The target was lysozyme from Alphaproteobacteria, possibly a single domain of it.

Target sequence: MIVSEEGLEFLVEEEGKEYKAYPDPGPSGYPWTIGVGHTGADVYPGLVWTDEQIREALINDAAVAGSIVNGHVTVPLTQSQFDALVSFVFNIGQGIPGQRDGFVWLRSGYHSTMLRKLNAGDYKGAADEFPKWANPPLPGLIRRRAKEREMFLRGIV

Starting minibinder: MRYFSRAIVRRFQEAIQRLQDNPDLDDPETREEARATAEFAREVLGSDDPEDRENARAFLEWLAEQ

Co-folded model of the target and the binder:
């Protein structure tokens, strides 16, 4: 599956859009960010992007998140479910065993509860996992997880 | 303005992620990360945007519990 235009617009709304690279508040100032949440070796002080560059990077970054969803989810997804999971993976990442919790991997080395419930066909149970990924409870993160859960539940009867 | 608010949340989220990845506050590098991001959050408390202030306050409260 591929993220929809509505899914891309959702990412712009939730990540923001910046034409000029900005530094991290940490002591090194790195990583620098530009566009819609884009970081990487291609982002450096003084970089400025056009709308076309921002959109191309967003499509590519969303496709990476989409490939993680496609590679690990074994049950059918609606477009709105796929878009919600792409937004989640874009923000949280896939995780790193031993180091970082994410959509695929927990630090424990197990799959996330969201992924396990989803692959067991428990869509409602998977949806209820979204709010658990706003810790610490930044108001902006709480709101984003709620919107992602709402999008995921769209059309479930 | 609105885009700046989203960038503020993202900046706090990135800082939280690094601190959760390396949570040992006896580590000088972890302490400097915490100090620099706390200073940033205190600057954001002076923002004209109430959403920026709300997120900065929540970040500082979380950090104080670490």
């Amino acid at each position: 599956m591929i993220v929809s235009e509505e899914g891309l617009e959702f990412l712009v709304e939730e990540e923001g859009k910046e034409y000029k690279a900005y530094p991290d508040p940490g002591p090194s100032g790195y990583p620098w960010t530009i566009g819609v949440g884009h970081t990487g070796a291609d982002v450096y002080p003084g970089l400025v992007w056009t709308d076309e560059q921002i959109r191309e990077a967003l499509i590519n970054d969303a496709a990476v998140a989409g490939s993680i969803v496609n590679g690990h989810v074994t049950v059918p997804l609606t477009q709105s479910q796929f878009d919600a999971l792409v937004s989640f993976v874009f923000n949280i990442g896939q995780g790193i065993p031993g180091q970082r919790d994410g959509f695929v991997w927990l630090r424990s080395g197990y799959h996330s509860t969201m992924l396990r419930k989803l692959n067991a066909g428990d869509y409602k149970g998977a949806a209820d996992e979204f709010p658990k990924w706003a810790n610490p409870p930044l108001p902006g993160l709480i709101r984003r997880r709620a919107k992602e859960r709402e999008m995921f539940l769209r059309g479930i009867v | 303005m609105r885009y700046f608010s989203r960038a503020i949340v993202r900046r706090f989220q990135e800082a939280i992620q690094r601190l959760q990845d390396n949570p040992d506050l006896d580590d000088p590098e972890t302490r400097e990360e915490a100090r620099a991001t706390a200073e940033f959050a205190r600057e954001v408390l002076g923002s004209d945007d109430p959403e920026d202030r709300e997120n900065a306050r929540a970040f500082l409260e979380w950090l104080a519990e670490q």

All structures and changes in binding described here were computed by a model, not measured.

## Candidate 1

Q17->E + A58->S was predicted to destabilize the complex. On the binder, E17 turned packing against the target's R100 into a salt bridge, and S58 added a hydrogen bond to the target's P137 backbone. These gains did not explain the result, though the binder's R6 lost contact with target G16.

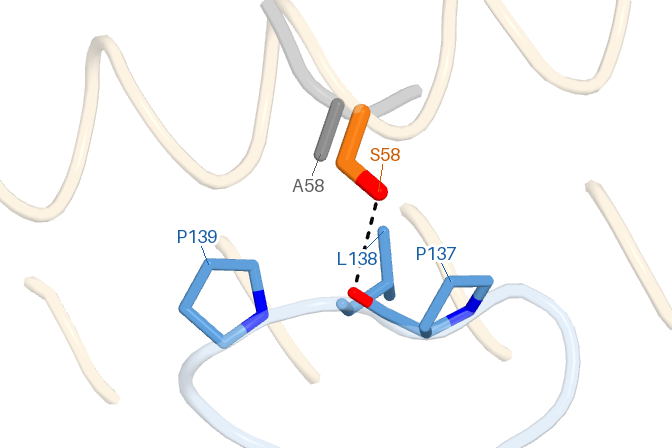
A58->S beside target P137, L138 and P139, with the old side chain gray, the new one orange and target residues blue. In every panel, a dashed line is a polar contact in that particular model; the text follows the consensus of the predictions, so the two can differ.

## Candidate 2

E14->R + N55->E was predicted to boost binding and became the best design so far. In helix 1, E14 had only grazed the target's D24, whereas R14 hydrogen-bonded to target T33 and the G37 backbone. In helix 3, E55 kept the asparagine's bond to the target's G140 backbone, packed on P139 and took over the R143 salt bridge from the binder's E51. Both charges plausibly suited their surroundings.

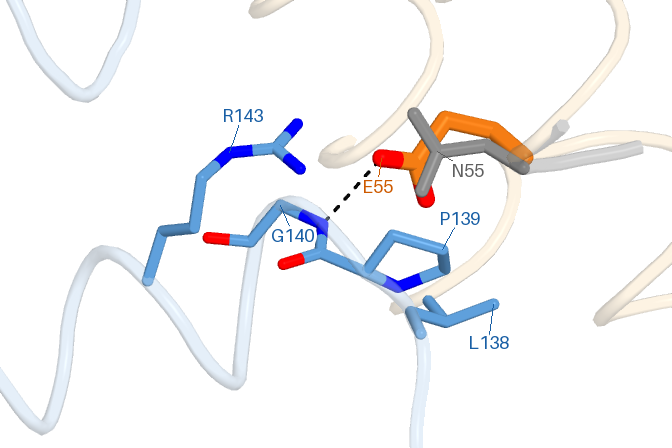
N55->E near target L138, P139, G140 and R143.

## Candidate 3

With E55->N + A58->V, predicted binding was essentially unchanged, and neither replacement was kept. The salt bridge to the target's R143 passed back to the binder's E51, while V58 packed on target P137 and L138 instead of L138 and P139. A loss and a gain may have cancelled.

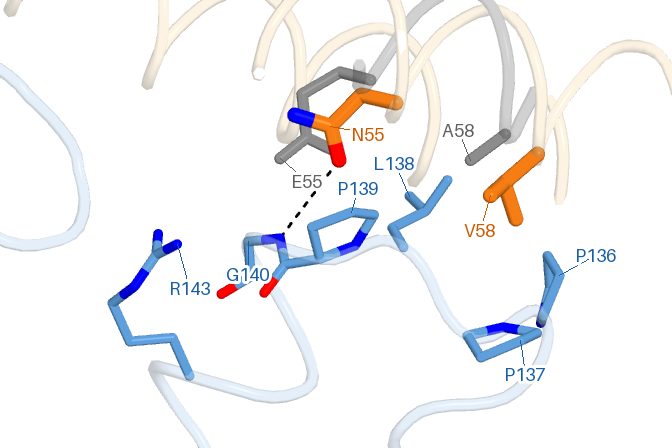
E55->N + A58->V along target P136 to G140 and R143.

## Candidate 4

A36->G + W62->Q was predicted to diminish binding. Glycine gave up the alanine's packing on target G26 and P27, and it also tends to weaken helices. Q62 reached the target's P136 and P137, but a polar amide probably covered proline less well than tryptophan had.

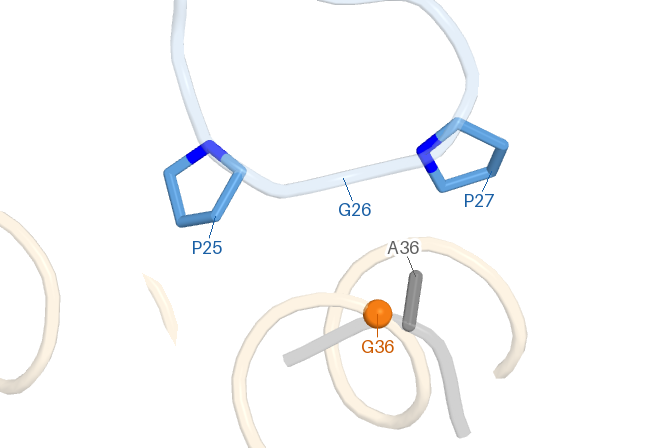
A36->G opposite target P25, G26 and P27.

## Candidate 5

D21->L + E55->R + F59->Y was predicted to destabilize the complex severely, and no reliable binding mode emerged. The binder's D21 and E55 had paired with target R100 and R143, while F59 had only brushed L138. Removing both acids and putting a positive charge near R143 was a plausible cause.

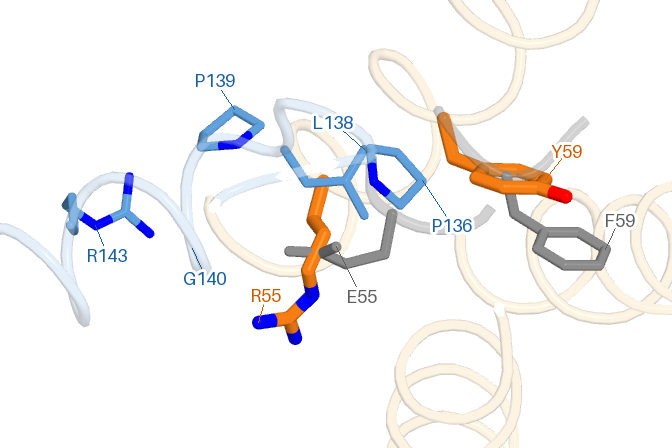
E55->R + F59->Y with target P136, L138, P139, G140 and R143.

## Candidate 6

F4->Y + R14->A left predicted binding about the same and was not retained. Either aromatic ring at position 4 scarcely met the target's E18. A14 lost the hydrogen bonds to target T33 and G37, but the binder's R10 moved onto both residues, perhaps compensating. Arginine at 14 thus seemed dispensable.

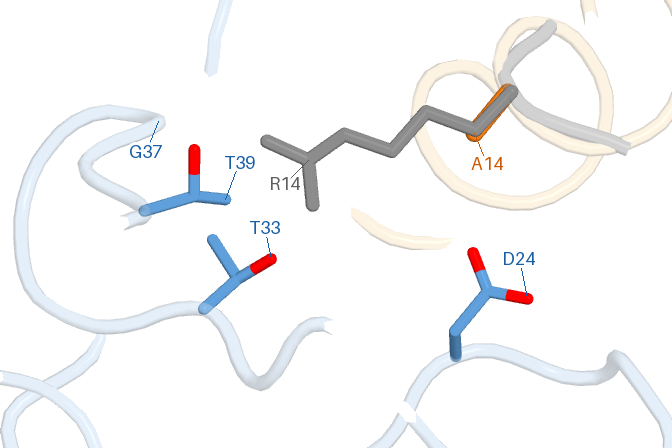
R14->A near target D24, T33, G37 and T39.

## Candidate 7

The predicted stability of the complex held steady with Y3->W + D21->E, and the pair was set aside. Tyrosine had rested on target G16 and K17, whereas tryptophan found no lasting contact, suggesting that this packing mattered little. The longer E21 preserved the salt bridge with the target's R100.

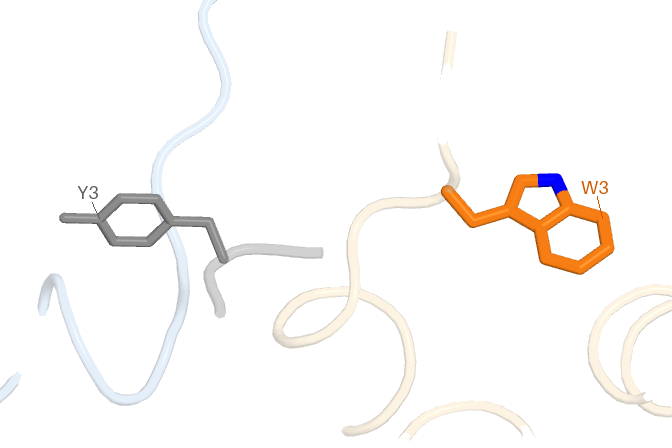
Y3->W, with the old binder laid onto the new pose and no target residue close enough to draw.

## Candidate 8

F4->S + R42->L made no appreciable difference to predicted binding and was not carried forward. S4 gained a hydrogen bond to the target's E18, but the binder's Y3 slipped off target G16 and K17, and its E54 lost a salt bridge with R143. Position 42, in helix 2, had no steady target contact with either side chain.

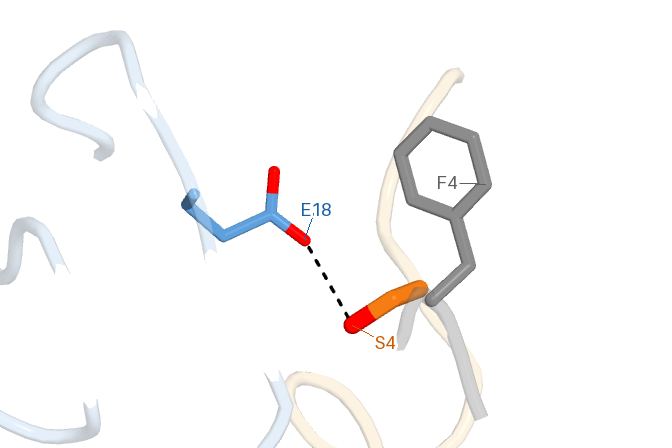
F4->S beside target E18.

## Candidate 9

Y3->W + R10->I + Q20->N was predicted to diminish binding. W3 again lost its footing, while N20 hydrogen-bonded to target R107 and N135. I10 still touched the target's E15 but could not keep arginine's salt bridge. Since W3 had been tolerated before and N20 added bonds, the lost charge was the likeliest cause.

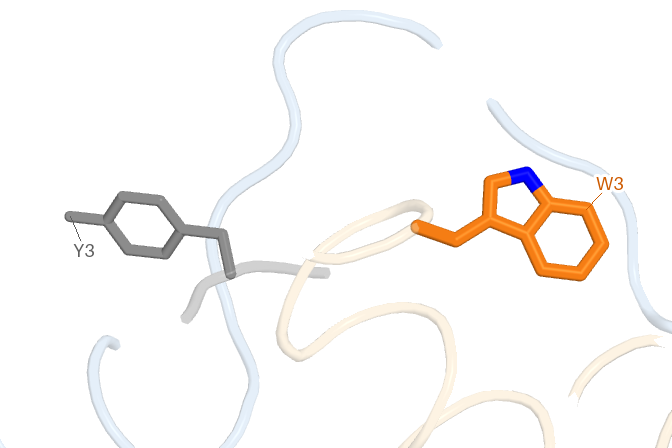
Y3->W, with the old binder superimposed on the new pose and no target residue within drawing range.

## Candidate 10

For D21->K + E33->F + E55->N, the prediction was roughly neutral, so the best design so far stood. In a shifted pose, K21 traded the salt bridge with target R100 for packing on I92 and R100 and a backbone bond to D101. N55 lost the bridge to target R143, while F33 removed a negative charge near target D24, which may have offset the losses.

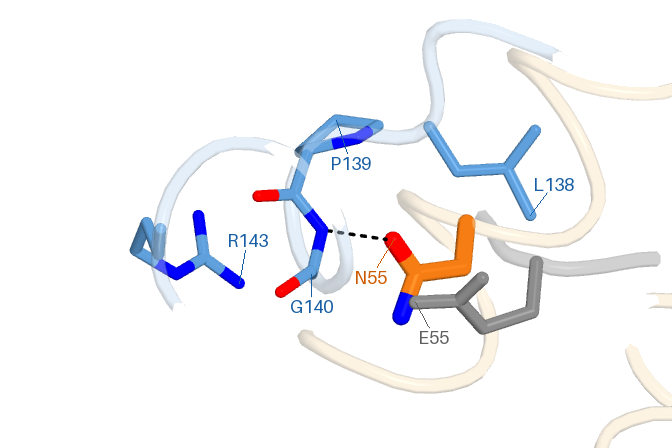
E55->N near target L138, P139, G140 and R143.

## Candidate 11

Q13->N + A58->L was predicted to diminish binding sharply. The binder's Q13 had hydrogen-bonded to target N91 and packed on L141, and asparagine, one methylene shorter, hardly reached either. L58 kept contact with target P139 but lost L138, as did the binder's F12. Too little reach at 13 and too much bulk at 58 could both have contributed.

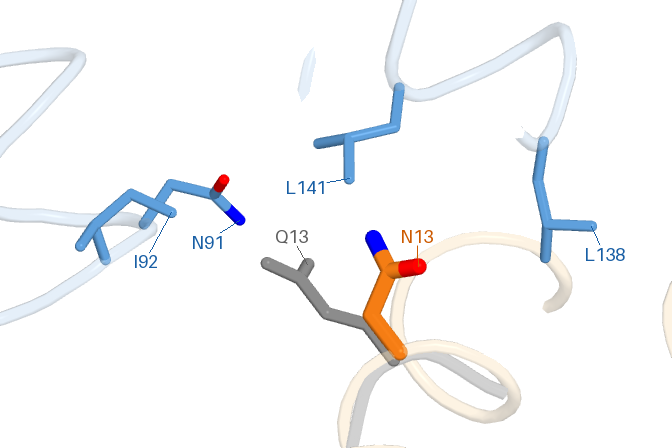
Q13->N among target N91, I92, L138 and L141.

## Candidate 12

A7->Q + A36->S + A58->V was predicted to stabilize the complex and became the best design so far. Q7 packed on target Y22 and P25, well beyond alanine's slight contacts, and S36 kept P27 while losing G26. V58 lay along the target's P136, P137 and L138, a nonpolar stretch that probably suited a compact branched side chain. The binder's R10 also gained hydrogen bonds to target E15 and Y22, and its R11 a salt bridge with D24. No single replacement could be credited.

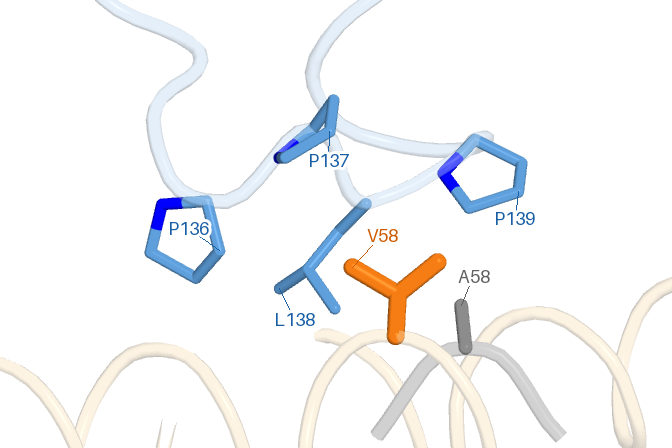
A58->V against target P136, P137, L138 and P139.

## Candidate 13

R42->L + E55->N was predicted to destabilize the complex. Position 42 again stayed clear of the target. E55 now packed on target L138 and P139 and bonded to the G140 backbone, and asparagine retained only P139. That loss was the likelier cause, although N55 had been tolerated in other combinations.

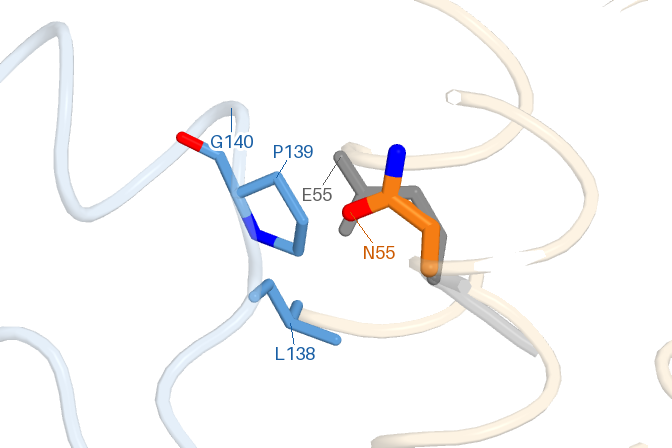
E55->N beside target L138, P139 and G140.

## Candidate 14

F12->V + Q17->L was predicted to destabilize the complex markedly. Valine fell short of the target's L138, where phenylalanine had packed. L17 lacked the amide with which glutamine could engage target R100, bonding to it through the backbone and packing on N91 instead. The pose moved, and the binder's R10 lost its salt bridge with target E15.

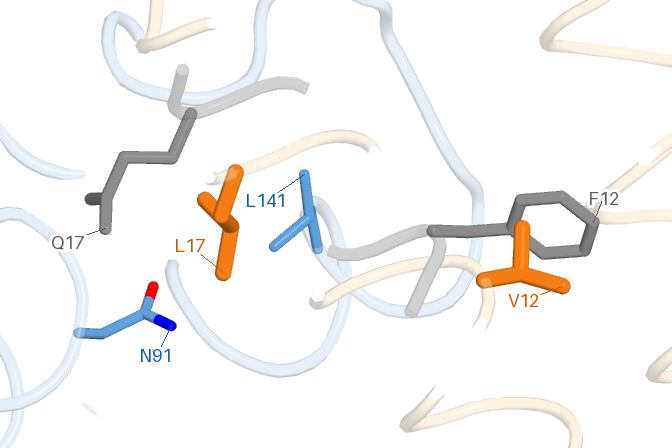
F12->V + Q17->L near target N91 and L141, with the old binder laid onto the new pose.

## Candidate 15

F4->S + Q20->N was predicted to boost binding and became the best design so far. Neither residue at position 4 held a target contact. Q20 had merely skirted target Q99 and R107, whereas N20 hydrogen-bonded to R107 through its backbone, and the binder's I16 gained packing on target L138. The end of helix 1 may have seated better, though the replacements were not tested singly.

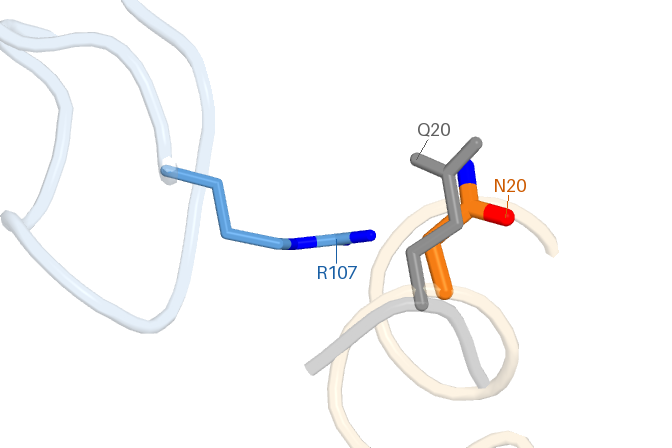
Q20->N beside target R107.

## Candidate 16

Restoring two starting residues, E55->N + V58->A, was predicted to diminish binding. N55 kept target P139 and the G140 hydrogen bond but lost L138, while A58 kept L138 but lost P136 and P137. Helix 3 covered less of this nonpolar loop, which probably explained the decline.

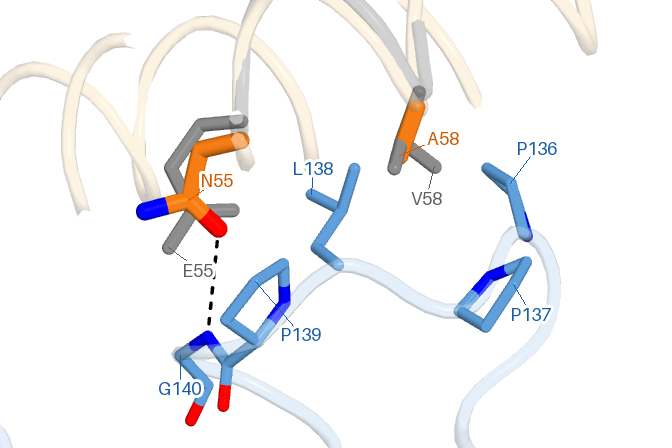
E55->N + V58->A along target P136 to G140.

## Candidate 17

V9->L + F12->D + D21->Y was predicted to diminish binding greatly. L9 lost valine's faint contacts, and D12 put a carboxylate where a ring had covered the target's hydrophobic L138. As the pose shifted, Y21 exchanged the salt bridge with target R100 for contacts with D101, K132, W133 and N135. Both replacements of F12 had now accompanied large losses, which suggested that the ring mattered.

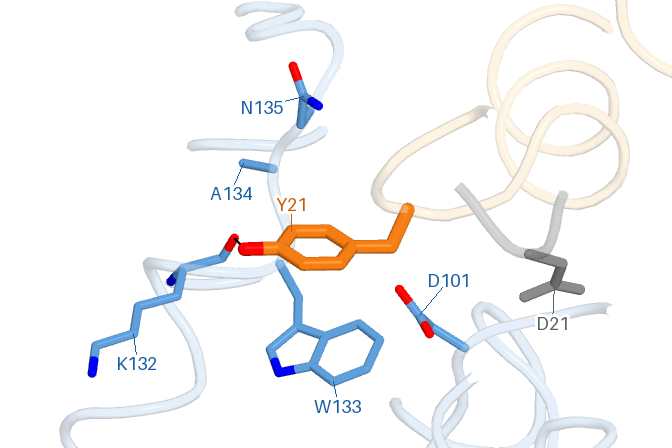
D21->Y near target D101 and K132 to N135, with the old binder laid onto the new pose.

## Candidate 18

S36->F + W62->L was predicted to destabilize the complex substantially. F36 added target G26 to serine's P27 contact, and L62 added P137 to tryptophan's P136 contact. Elsewhere, the binder's I16 left target L138, and its E51 and E54 left P139. A bulky F36 may have disturbed the fit, or the broad tryptophan ring may have been missed.

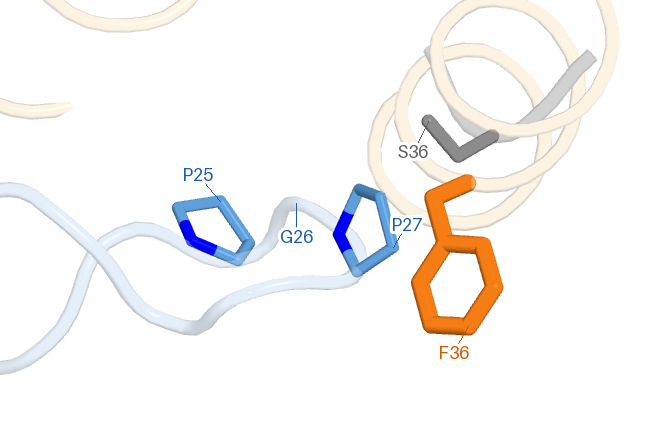
S36->F against target P25, G26 and P27.

## What the target wants

The best design overall was candidate 15, carrying F4->S + A7->Q + E14->R + Q20->N + A36->S + N55->E + A58->V. It was predicted to bind far better than the start, with a confidently modelled interface.

Final sequence: MRYSSRQIVRRFQRAIQRLNDNPDLDDPETREEARSTAEFAREVLGSDDPEDREEARVFLEWLAEQ

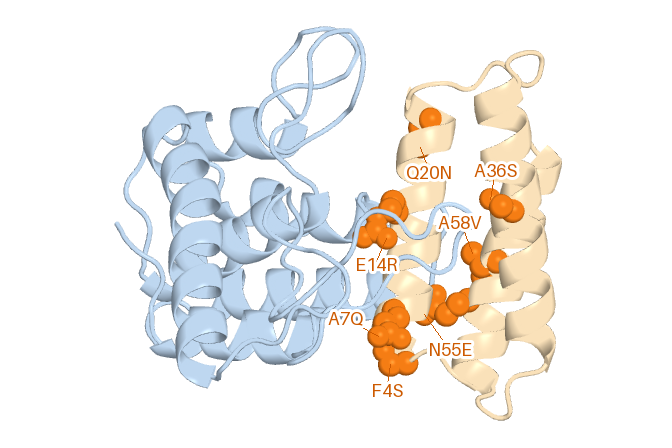
The final complex, with the target pale blue, the binder pale orange and side chains that differ from the start shown as orange spheres.

The predictions favored close coverage of the target's P136 to P139 loop by the binder's F12, I16, V58 and W62, with E55 packing alongside and bonding to the G140 backbone. Helix 1 supplied most of the polar contacts: R6, R10, R11 and R14 faced the target's acidic E13, E15 and D24, Q13 reached N91, Q17 and D21 met R100, and the N20 backbone met R107. The binder's E51 paired with target R143, while its Q7, S36 and F40 rested on target Y22, P27 and P25, respectively.

Binder positions 3, 4, 14 and 42 appeared tolerant, and position 21 accepted glutamate or lysine. The predictions disfavored designs that removed the rings at 12 or 62, shortened Q13, lost the charge at 10, replaced Q17, or introduced arginine at 55, leucine at 58, leucine or tyrosine at 21, or glycine or phenylalanine at 36. Because replacements always came in combination, each of these preferences remained an inference.